# Reading a nanobody interface with a clostridial NUDIX protein

The starting design is a nanobody of 126 residues, modelled against a NUDIX domain-containing protein from Clostridia. Every structure and binding effect here is computed, and none is measured.

Target sequence: MVQVAFYDRAEDSVYKFAVIGAKKDGRWLLCRHGKRNTWECPGGHREAGERIEDTAKRELFEETGAETYVLHPVCAYSCMRNGGEASFGMLYFAQIESLGILPDYEIAEVKCFDELPKEREFWTYPDIQPYLIEKLDSFIEKGLAKE

Starting nanobody: QVQLQESGGGLVQAGGSLRLSCAASGNTSGIYLMGWYRQAPGKERELVASILRLGFADYADSVKGRFTISRDNAKNTVYLQMNSLKPEDTAVYYCAASQNWFNVIIPGDEETYAYWGQGTQVTVSS

In silico complex, binder last:
């Protein structure tokens, strides 16, 4: 069982990965790896020399081809398998304005969804990403209420 | 403070159906995980199904395909539709809810849930 927890923020050095909830024209933007039939939010591991925001921007480009967008930090989160050590990630929300050509990396398809399927079989990380979506939805709702 | 009230339990023949309801009252804003647990005589209490605010559901392997959890956020109510019932489903069924994100969230870990109902008996006869 994977355990998910949320935090306001952590030190940059703690983050091992970034995940971006992306929307374009009011629709969720998800990606599918070429070797999979499942869908996931754009994201990936930090590379040497990157701040976590650099990781988020790089992964968003690599996995969706996004060219212009507004990127918002949302929160830190952790994942832990029972008895294991927690891994920390940074969750972002991106409002995508324009997409370019999908770069030729690991992602085979990018697709917009009006409503996200709820079946576990749809998600690459069904024990993690539904919780991230819930947090993102709450963040977006609060942001819209402020503006 | 949240109060949970279960209803819909009872006696049913094997192969039959029941629908459980759990109404939440009190300070219900911020409830984002609700679930059903059950406890059979002589057994530990176990997660049956859970559902997040947006409708993402999870099920115990023993009930997949037979039970469906659903949630009406406007009524602060969660439902458990139980079809193709078996004698092994006989138990007291408890509704549970979590309100805060600051703790580790594991649908199958009872410490995830801050609030619990009194339970409703389901008995499935052969």
């Amino acid at each position: 069982m994977v355990q998910v927890a949320f935090y306001d923020r952590a030190e940059d050095s703690v983050y091992k990965f970034a995940v971006i909830g992306a929307k374009k024209d009011g629709r969720w933007l998800l990606c599918r790896h070429g070797k999979r039939n499942t869908w996931e939010c754009p994201g990936g591991h930090r590379e040497a020399g990157e701040r976590i925001e650099d990781t988020a921007k790089r992964e968003l480009f690599e996995e969706t081809g996004a060219e212009t967008y507004v990127l918002h930090p949302v929160c830190a989160y952790s994942c832990m398998r029972n008895g294991g050590e927690a891994s920390f990630g940074m969750l972002y929300f991106a409002q995508i304005e324009s997409l370019g050509i999908l770069p030729d990396y690991e992602i085979a398809e990018v697709k917009c969804f009006d409503e996200l399927p709820k079946e576990r079989e749809f998600w690459t990380y069904p024990d993690i990403q539904p919780y991230l979506i819930e947090k993102l939805d709450s963040f977006i709702e609060k942001g819209l209420a402020k503006e | 403070q949240v109060q949970l009230q279960e209803s819909g339990g009872g006696l049913v023949q094997a192969g039959g159906s029941l629908r459980l309801s759990c109404a939440a009252s009190g300070n219900t804003s911020g409830i984002y995980l609700m679930g059903w647990y059950r406890q059979a005589p002589g057994k530990e209490r176990e997660l049956v199904a859970s559902i997040l605010r947006l409708g993402f559901a999870d099920y115990a392997d023993s009930v997949k395909g037979r039970f469906t959890i659903s949630r009406d956020n406007a009524k602060n109510t969660v439902y458990l539709q139980m079809n193709s019932l078996k004698p092994e489903d006989t138990a007291v069924y408890y509704c549970a809810a979590s309100q805060n994100w600051f703790n580790v969230i594991i649908p199958g870990d009872e410490e995830t849930y801050a609030y619990w109902g009194q339970g409703t008996q389901v008995t499935v006869s052969s």

Numbering is sequential along each chain, not by an antibody scheme. In CDR2, Leu52, Leu54 and Phe56 cover a largely helical target patch around Pro130, Ile133 and Glu134. The nanobody's Arg53 forms salt bridges with target Glu134 and Asp137, and its Asp58 forms one with target Arg120. In CDR3, Trp101 rests on target Phe6 and Glu134, while Val104, Ile105 and Ile106 follow the target's N-terminal strand.

Each variant is built on and compared with the baseline, the best design so far. All substitutions are in the nanobody.

## 1. L52F and V104N

Is this pair a gain or a loss for binding?

Prediction: A loss, so the baseline stays. Phe52 keeps leucine's contacts with target Tyr131 and Glu134 but loses Pro130. Polar Asn104 leaves target Gln3 and only grazes Phe6. New hydrogen bonds appear nearby, but Asp58 loses its salt bridge. Either substitution could be responsible.

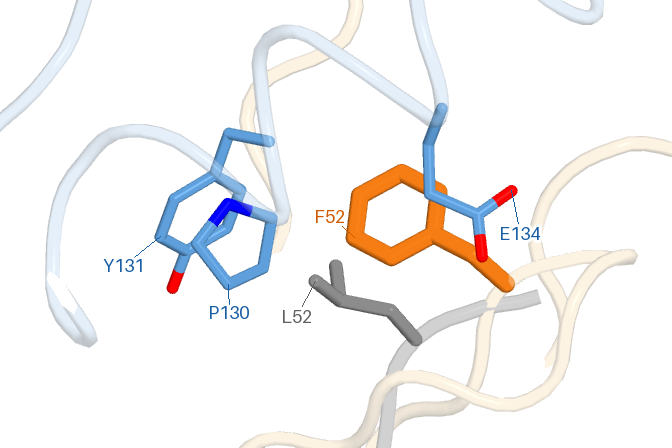
L52F beside target Pro130, Tyr131 and Glu134, with the old side chain gray, the new one orange and target residues blue. In every panel, a dashed line is a polar contact in that particular model; a bond that most other predictions lack is treated as absent in the text.

## 2. R53W and L54F

Do these substitutions compromise recognition of the target?

Prediction: Yes, recognition suffers. Trp53 lies against target Asp137 but cannot replace arginine's salt bridges. Phe54 moves toward target Leu116, Trp123 and Pro130, both backbone hydrogen bonds to Glu134 disappear, and the pose shifts. Lost charge, added bulk or both may be the cause.

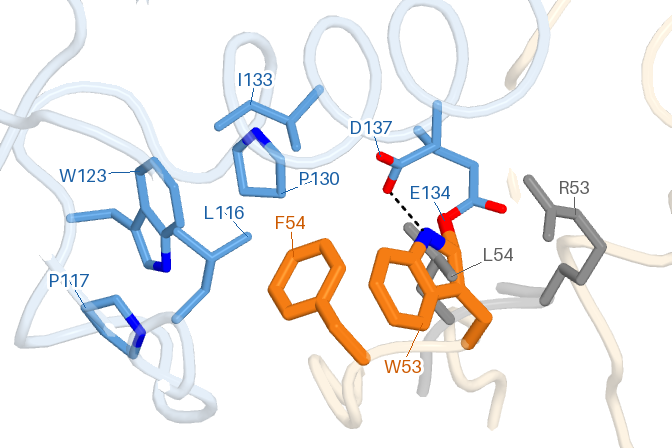
R53W and L54F with target Leu116, Trp123, Pro130, Ile133, Glu134 and Asp137.

## 3. L52W and W101M

Would you keep this variant or drop it?

Prediction: Drop it; binding falls sharply. Leu52 normally sits on target Pro130, Tyr131 and Glu134, and Trp101 on Phe6 and Glu134. The variant has no reliable pose, so crowding at 52 and the missing ring at 101 are only possible explanations.

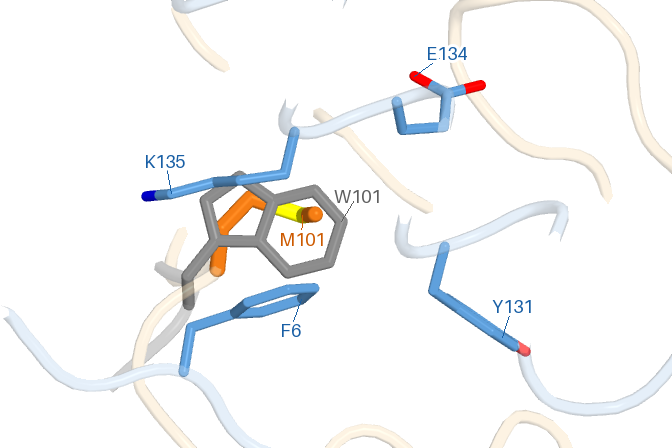
W101M, laid onto the baseline's pose, with target Phe6, Tyr131, Glu134 and Lys135.

## 4. L52P and F56Y

Does this variant bind less or more avidly than the baseline?

Prediction: Far less avidly. Both positions normally touch target Pro130, but the variant's placement is too uncertain to read new contacts. Proline restricts the backbone and tyrosine adds a hydroxyl; this pair cannot separate their effects.

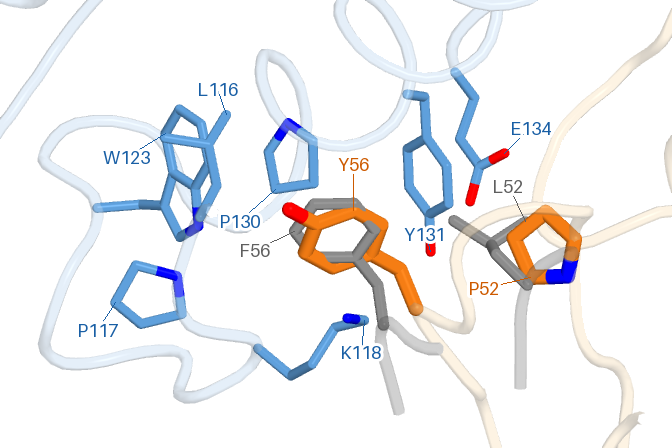
L52P and F56Y with target Lys118, Trp123, Pro130, Tyr131 and Glu134.

## 5. L52P and I105G

Does this pair impair binding?

Prediction: Yes, severely, and again no dependable pose emerges. Ile105 normally pairs its backbone with target Val4 and rests on Tyr131; glycine removes the side chain and may loosen the loop. Every variant altering Leu52 has lost ground, though each carries a second substitution.

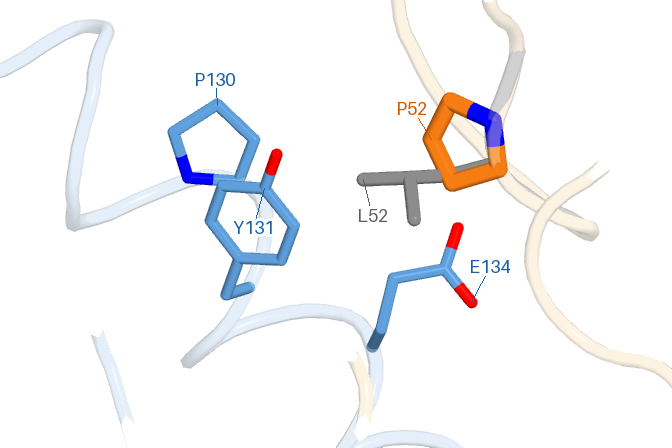
L52P, laid onto the baseline's pose, with target Pro130, Tyr131 and Glu134.

## 6. F56I

Is F56I a gain or a loss?

Prediction: A large loss. Ile56 retains target Lys118, Trp123 and Pro130 and trades Ile133 for Arg120, while the nanobody's Leu54 loses Asp137. Such modest changes hardly explain the drop. A flat aromatic ring probably fills this site better than a branched side chain.

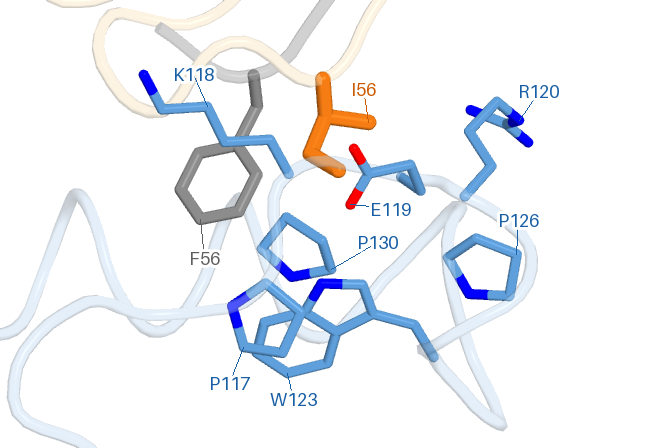
F56I among target Lys118, Arg120, Trp123 and Pro130.

## 7. R53E

Does R53E compromise recognition?

Prediction: Yes, it weakens recognition. The backbone hydrogen bond to target Glu134 survives, but the salt bridges to Glu134 and Asp137 vanish. Glu53 also brings a negative charge close to Glu134, likely turning attraction into repulsion.

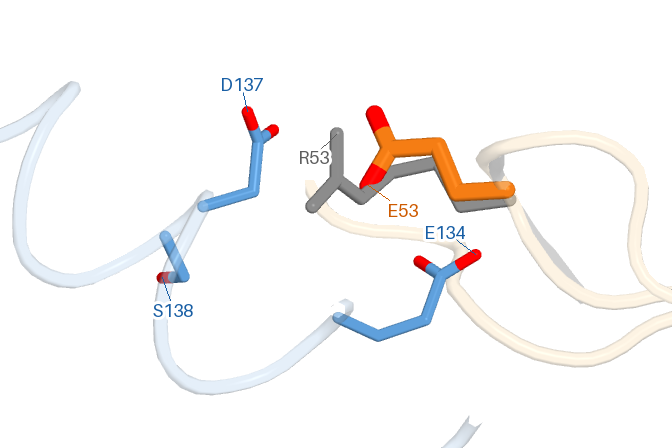
R53E facing target Glu134, Asp137 and Ser138.

## 8. R53M and A57K

Would you keep this pair or drop it?

Prediction: Drop it; binding suffers. Neutral Met53 keeps only the backbone hydrogen bond to target Glu134. Lys57 brushes target Lys118 and Arg120, where alanine made no lasting contact. The missing salt bridges may matter, but so may a lysine near positive residues.

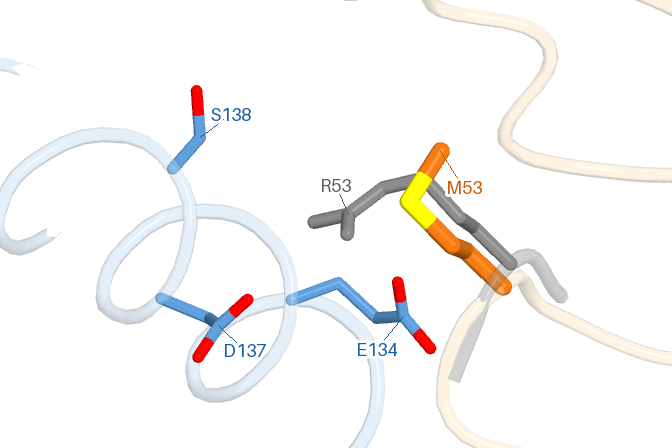
R53M beside target Glu134, Asp137 and Ser138.

## 9. F56Y

Does F56Y alone bind less or more avidly than the baseline?

Prediction: More avidly, and it becomes the baseline. Tyr56 keeps target Lys118, Trp123 and Pro130, trades Ile133 for Glu119 and Arg120, and hydrogen-bonds to the backbone of Pro126. Neighboring Ala57 gains a backbone hydrogen bond with target Lys118. The hydroxyl seems to anchor a ring that already fits, which points to L52P as the problem in variant 4.

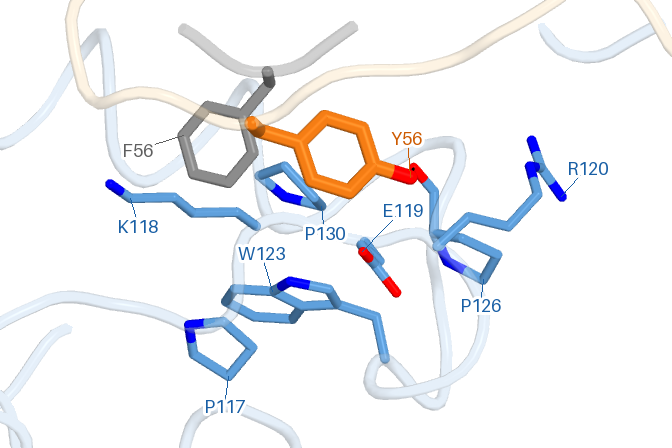
F56Y among target Lys118, Glu119, Arg120, Trp123, Pro126 and Pro130.

## 10. W101F

Does W101F impair binding?

Prediction: No, binding stays about the same, and so does the baseline. Here Trp101 touches target Glu134 and Lys135; Phe101 keeps both and adds Phe6. In CDR1, Tyr32 loses its hold on target Ser138. The smaller ring appears sufficient.

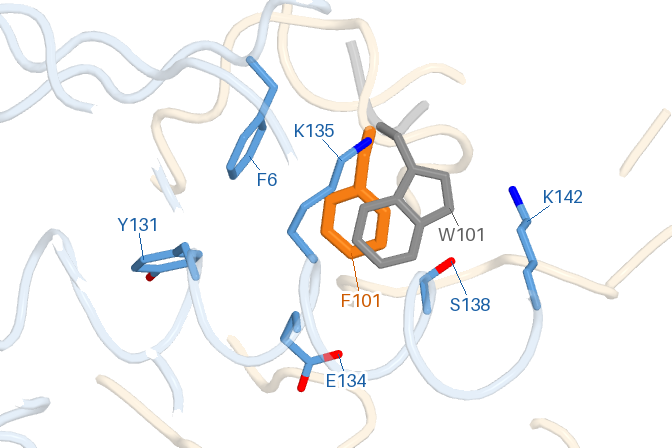
W101F with target Phe6, Glu134, Lys135 and Ser138.

## 11. I106S

Is I106S a gain or a loss?

Prediction: A gain, carried into the baseline. Ile106 rests on target Met1 and Gln3, whereas Ser106 only skims these and Val2. Tyr32 again loses target Ser138. The contacts do not explain the gain, although a small polar residue may suit the end of the target's chain.

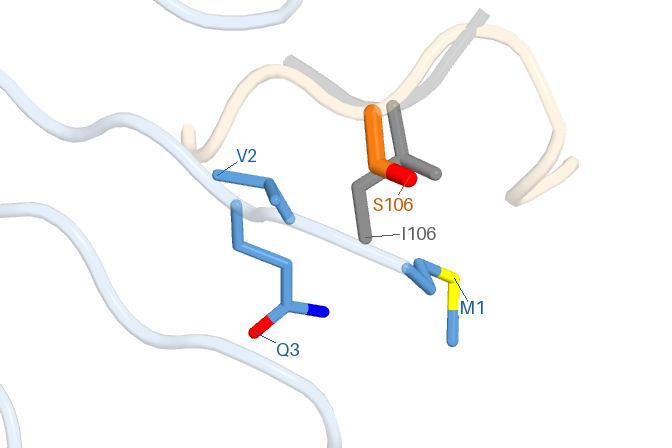
I106S beside target Met1, Val2 and Gln3.

## 12. L54I and W101F

Do these substitutions compromise recognition?

Prediction: No, recognition is about level, and neither is adopted. Ile54 keeps leucine's contacts with target Glu134 and Asp137 and adds Ile133. Phe101 gains target Phe6 but lacks the hydrogen bond that tryptophan makes to Ser138 in this baseline. Small gains and losses may cancel.

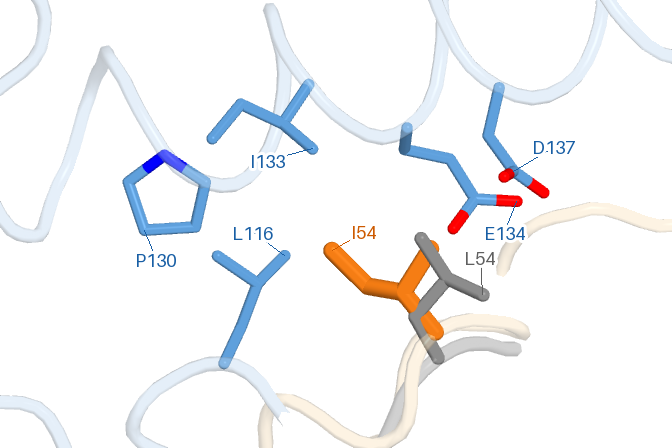
L54I with target Leu116, Ile133, Glu134 and Asp137.

## 13. W101F

With Ser106 in place, would you keep W101F alone or drop it?

Prediction: Either way; binding hardly shifts, so Trp101 stays. Phe101 retains target Glu134 and Lys135 and exchanges Ser138 for Phe6. This suggests that tryptophan's hydrogen bond is dispensable and that L54I adds little in variant 12.

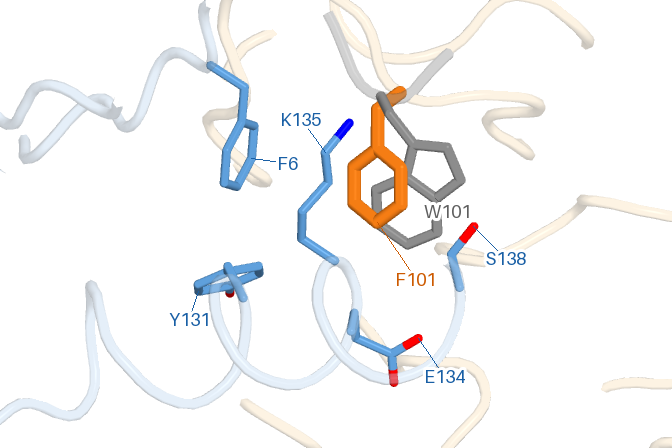
W101F with target Phe6, Tyr131, Glu134, Lys135 and Ser138.

## 14. L54I and D58P

Does this variant bind less or more avidly than the baseline?

Prediction: More avidly, so both substitutions are carried forward. Ile54 adds hydrophobic contacts with target Leu116 and Ile133. Pro58, just touching target Tyr131, gives up aspartate's salt bridge with Arg120 but also removes a negative charge near Asp127. That relief, or a stiffer loop, may help. D58P is never tested alone, so the credit belongs to the pair.

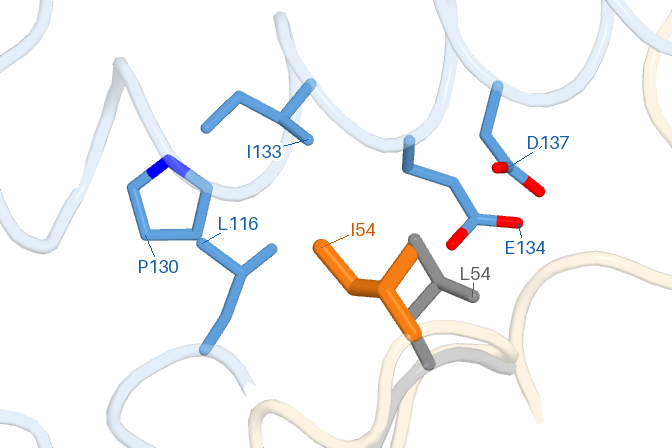
L54I against target Leu116, Pro130, Ile133, Glu134 and Asp137.

## 15. I54R

Does I54R impair binding?

Prediction: Yes, greatly. Arg54 forms a salt bridge with target Asp137, but Arg53 loses its own bridge to that residue. Position 54 also stops packing against target Leu116 and Glu134. The new charge seems to compete with its neighbor while filling a partly hydrophobic site poorly.

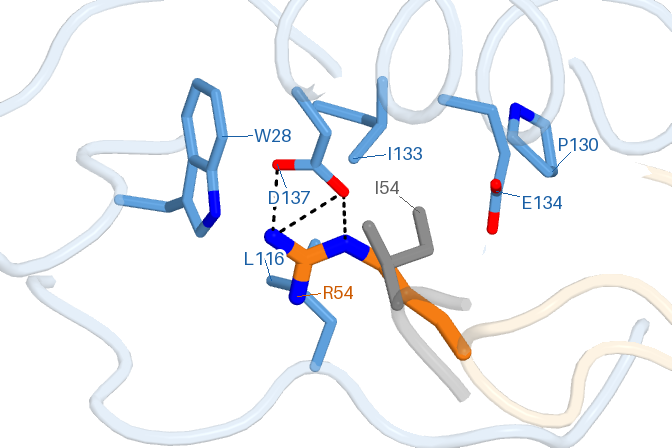
I54R with target Leu116, Ile133, Glu134 and Asp137.

## 16. R53N

Is R53N a gain or a loss?

Prediction: A loss, leaving the baseline unchanged. Asn53 hydrogen-bonds to target Glu134, but arginine in this baseline forms salt bridges with Glu134, Asp137 and Glu141. As with the other replacements here, losing the positive charge is a likely cost.

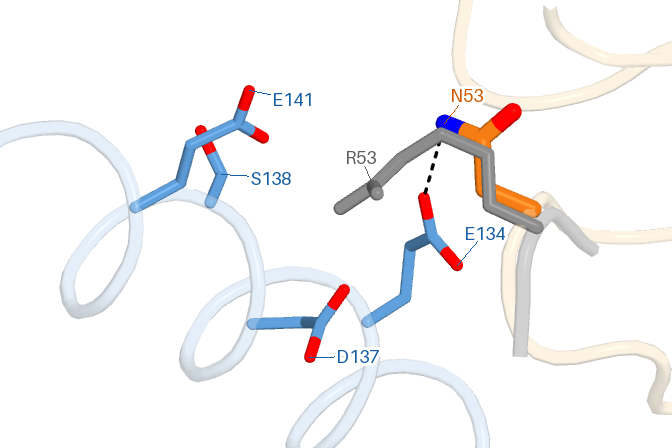
R53N facing target Glu134, Asp137, Ser138 and Glu141.

## What this target wants

The best design is variant 14, carrying L54I, F56Y, D58P and I106S. It is predicted to bind far better than the start, with a confidently modelled interface.

Final nanobody: QVQLQESGGGLVQAGGSLRLSCAASGNTSGIYLMGWYRQAPGKERELVASILRIGYAPYADSVKGRFTISRDNAKNTVYLQMNSLKPEDTAVYYCAASQNWFNVISPGDEETYAYWGQGTQVTVSS

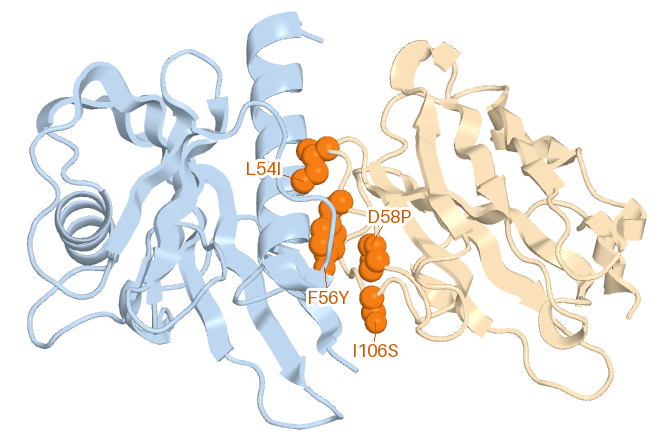
The final complex, with the target pale blue, the nanobody pale orange and side chains that differ from the start as orange spheres.

In CDR2, the predictions favor arginine at 53 against the target's acidic Glu134, Asp137 and Glu141, and an aliphatic residue at 54 against Ile133. Position 56 favors an aromatic ring by target Trp123 and Pro130, ideally tyrosine, which bonds to the Pro126 backbone. Leucine is the safest choice seen at 52, and proline at 58 does well alongside Ile54.

In the final model, CDR3 holds the target's N-terminal strand: Ile105 pairs with Val4, and Ser106, favored over isoleucine, hydrogen-bonds to the backbone of Val2. Position 101 accepts tryptophan or phenylalanine.

The predictions argue against removing the positive charge at 53, adding one at 54 or losing the ring at 56. Less certainly, they also disfavor proline or bulky rings at 52.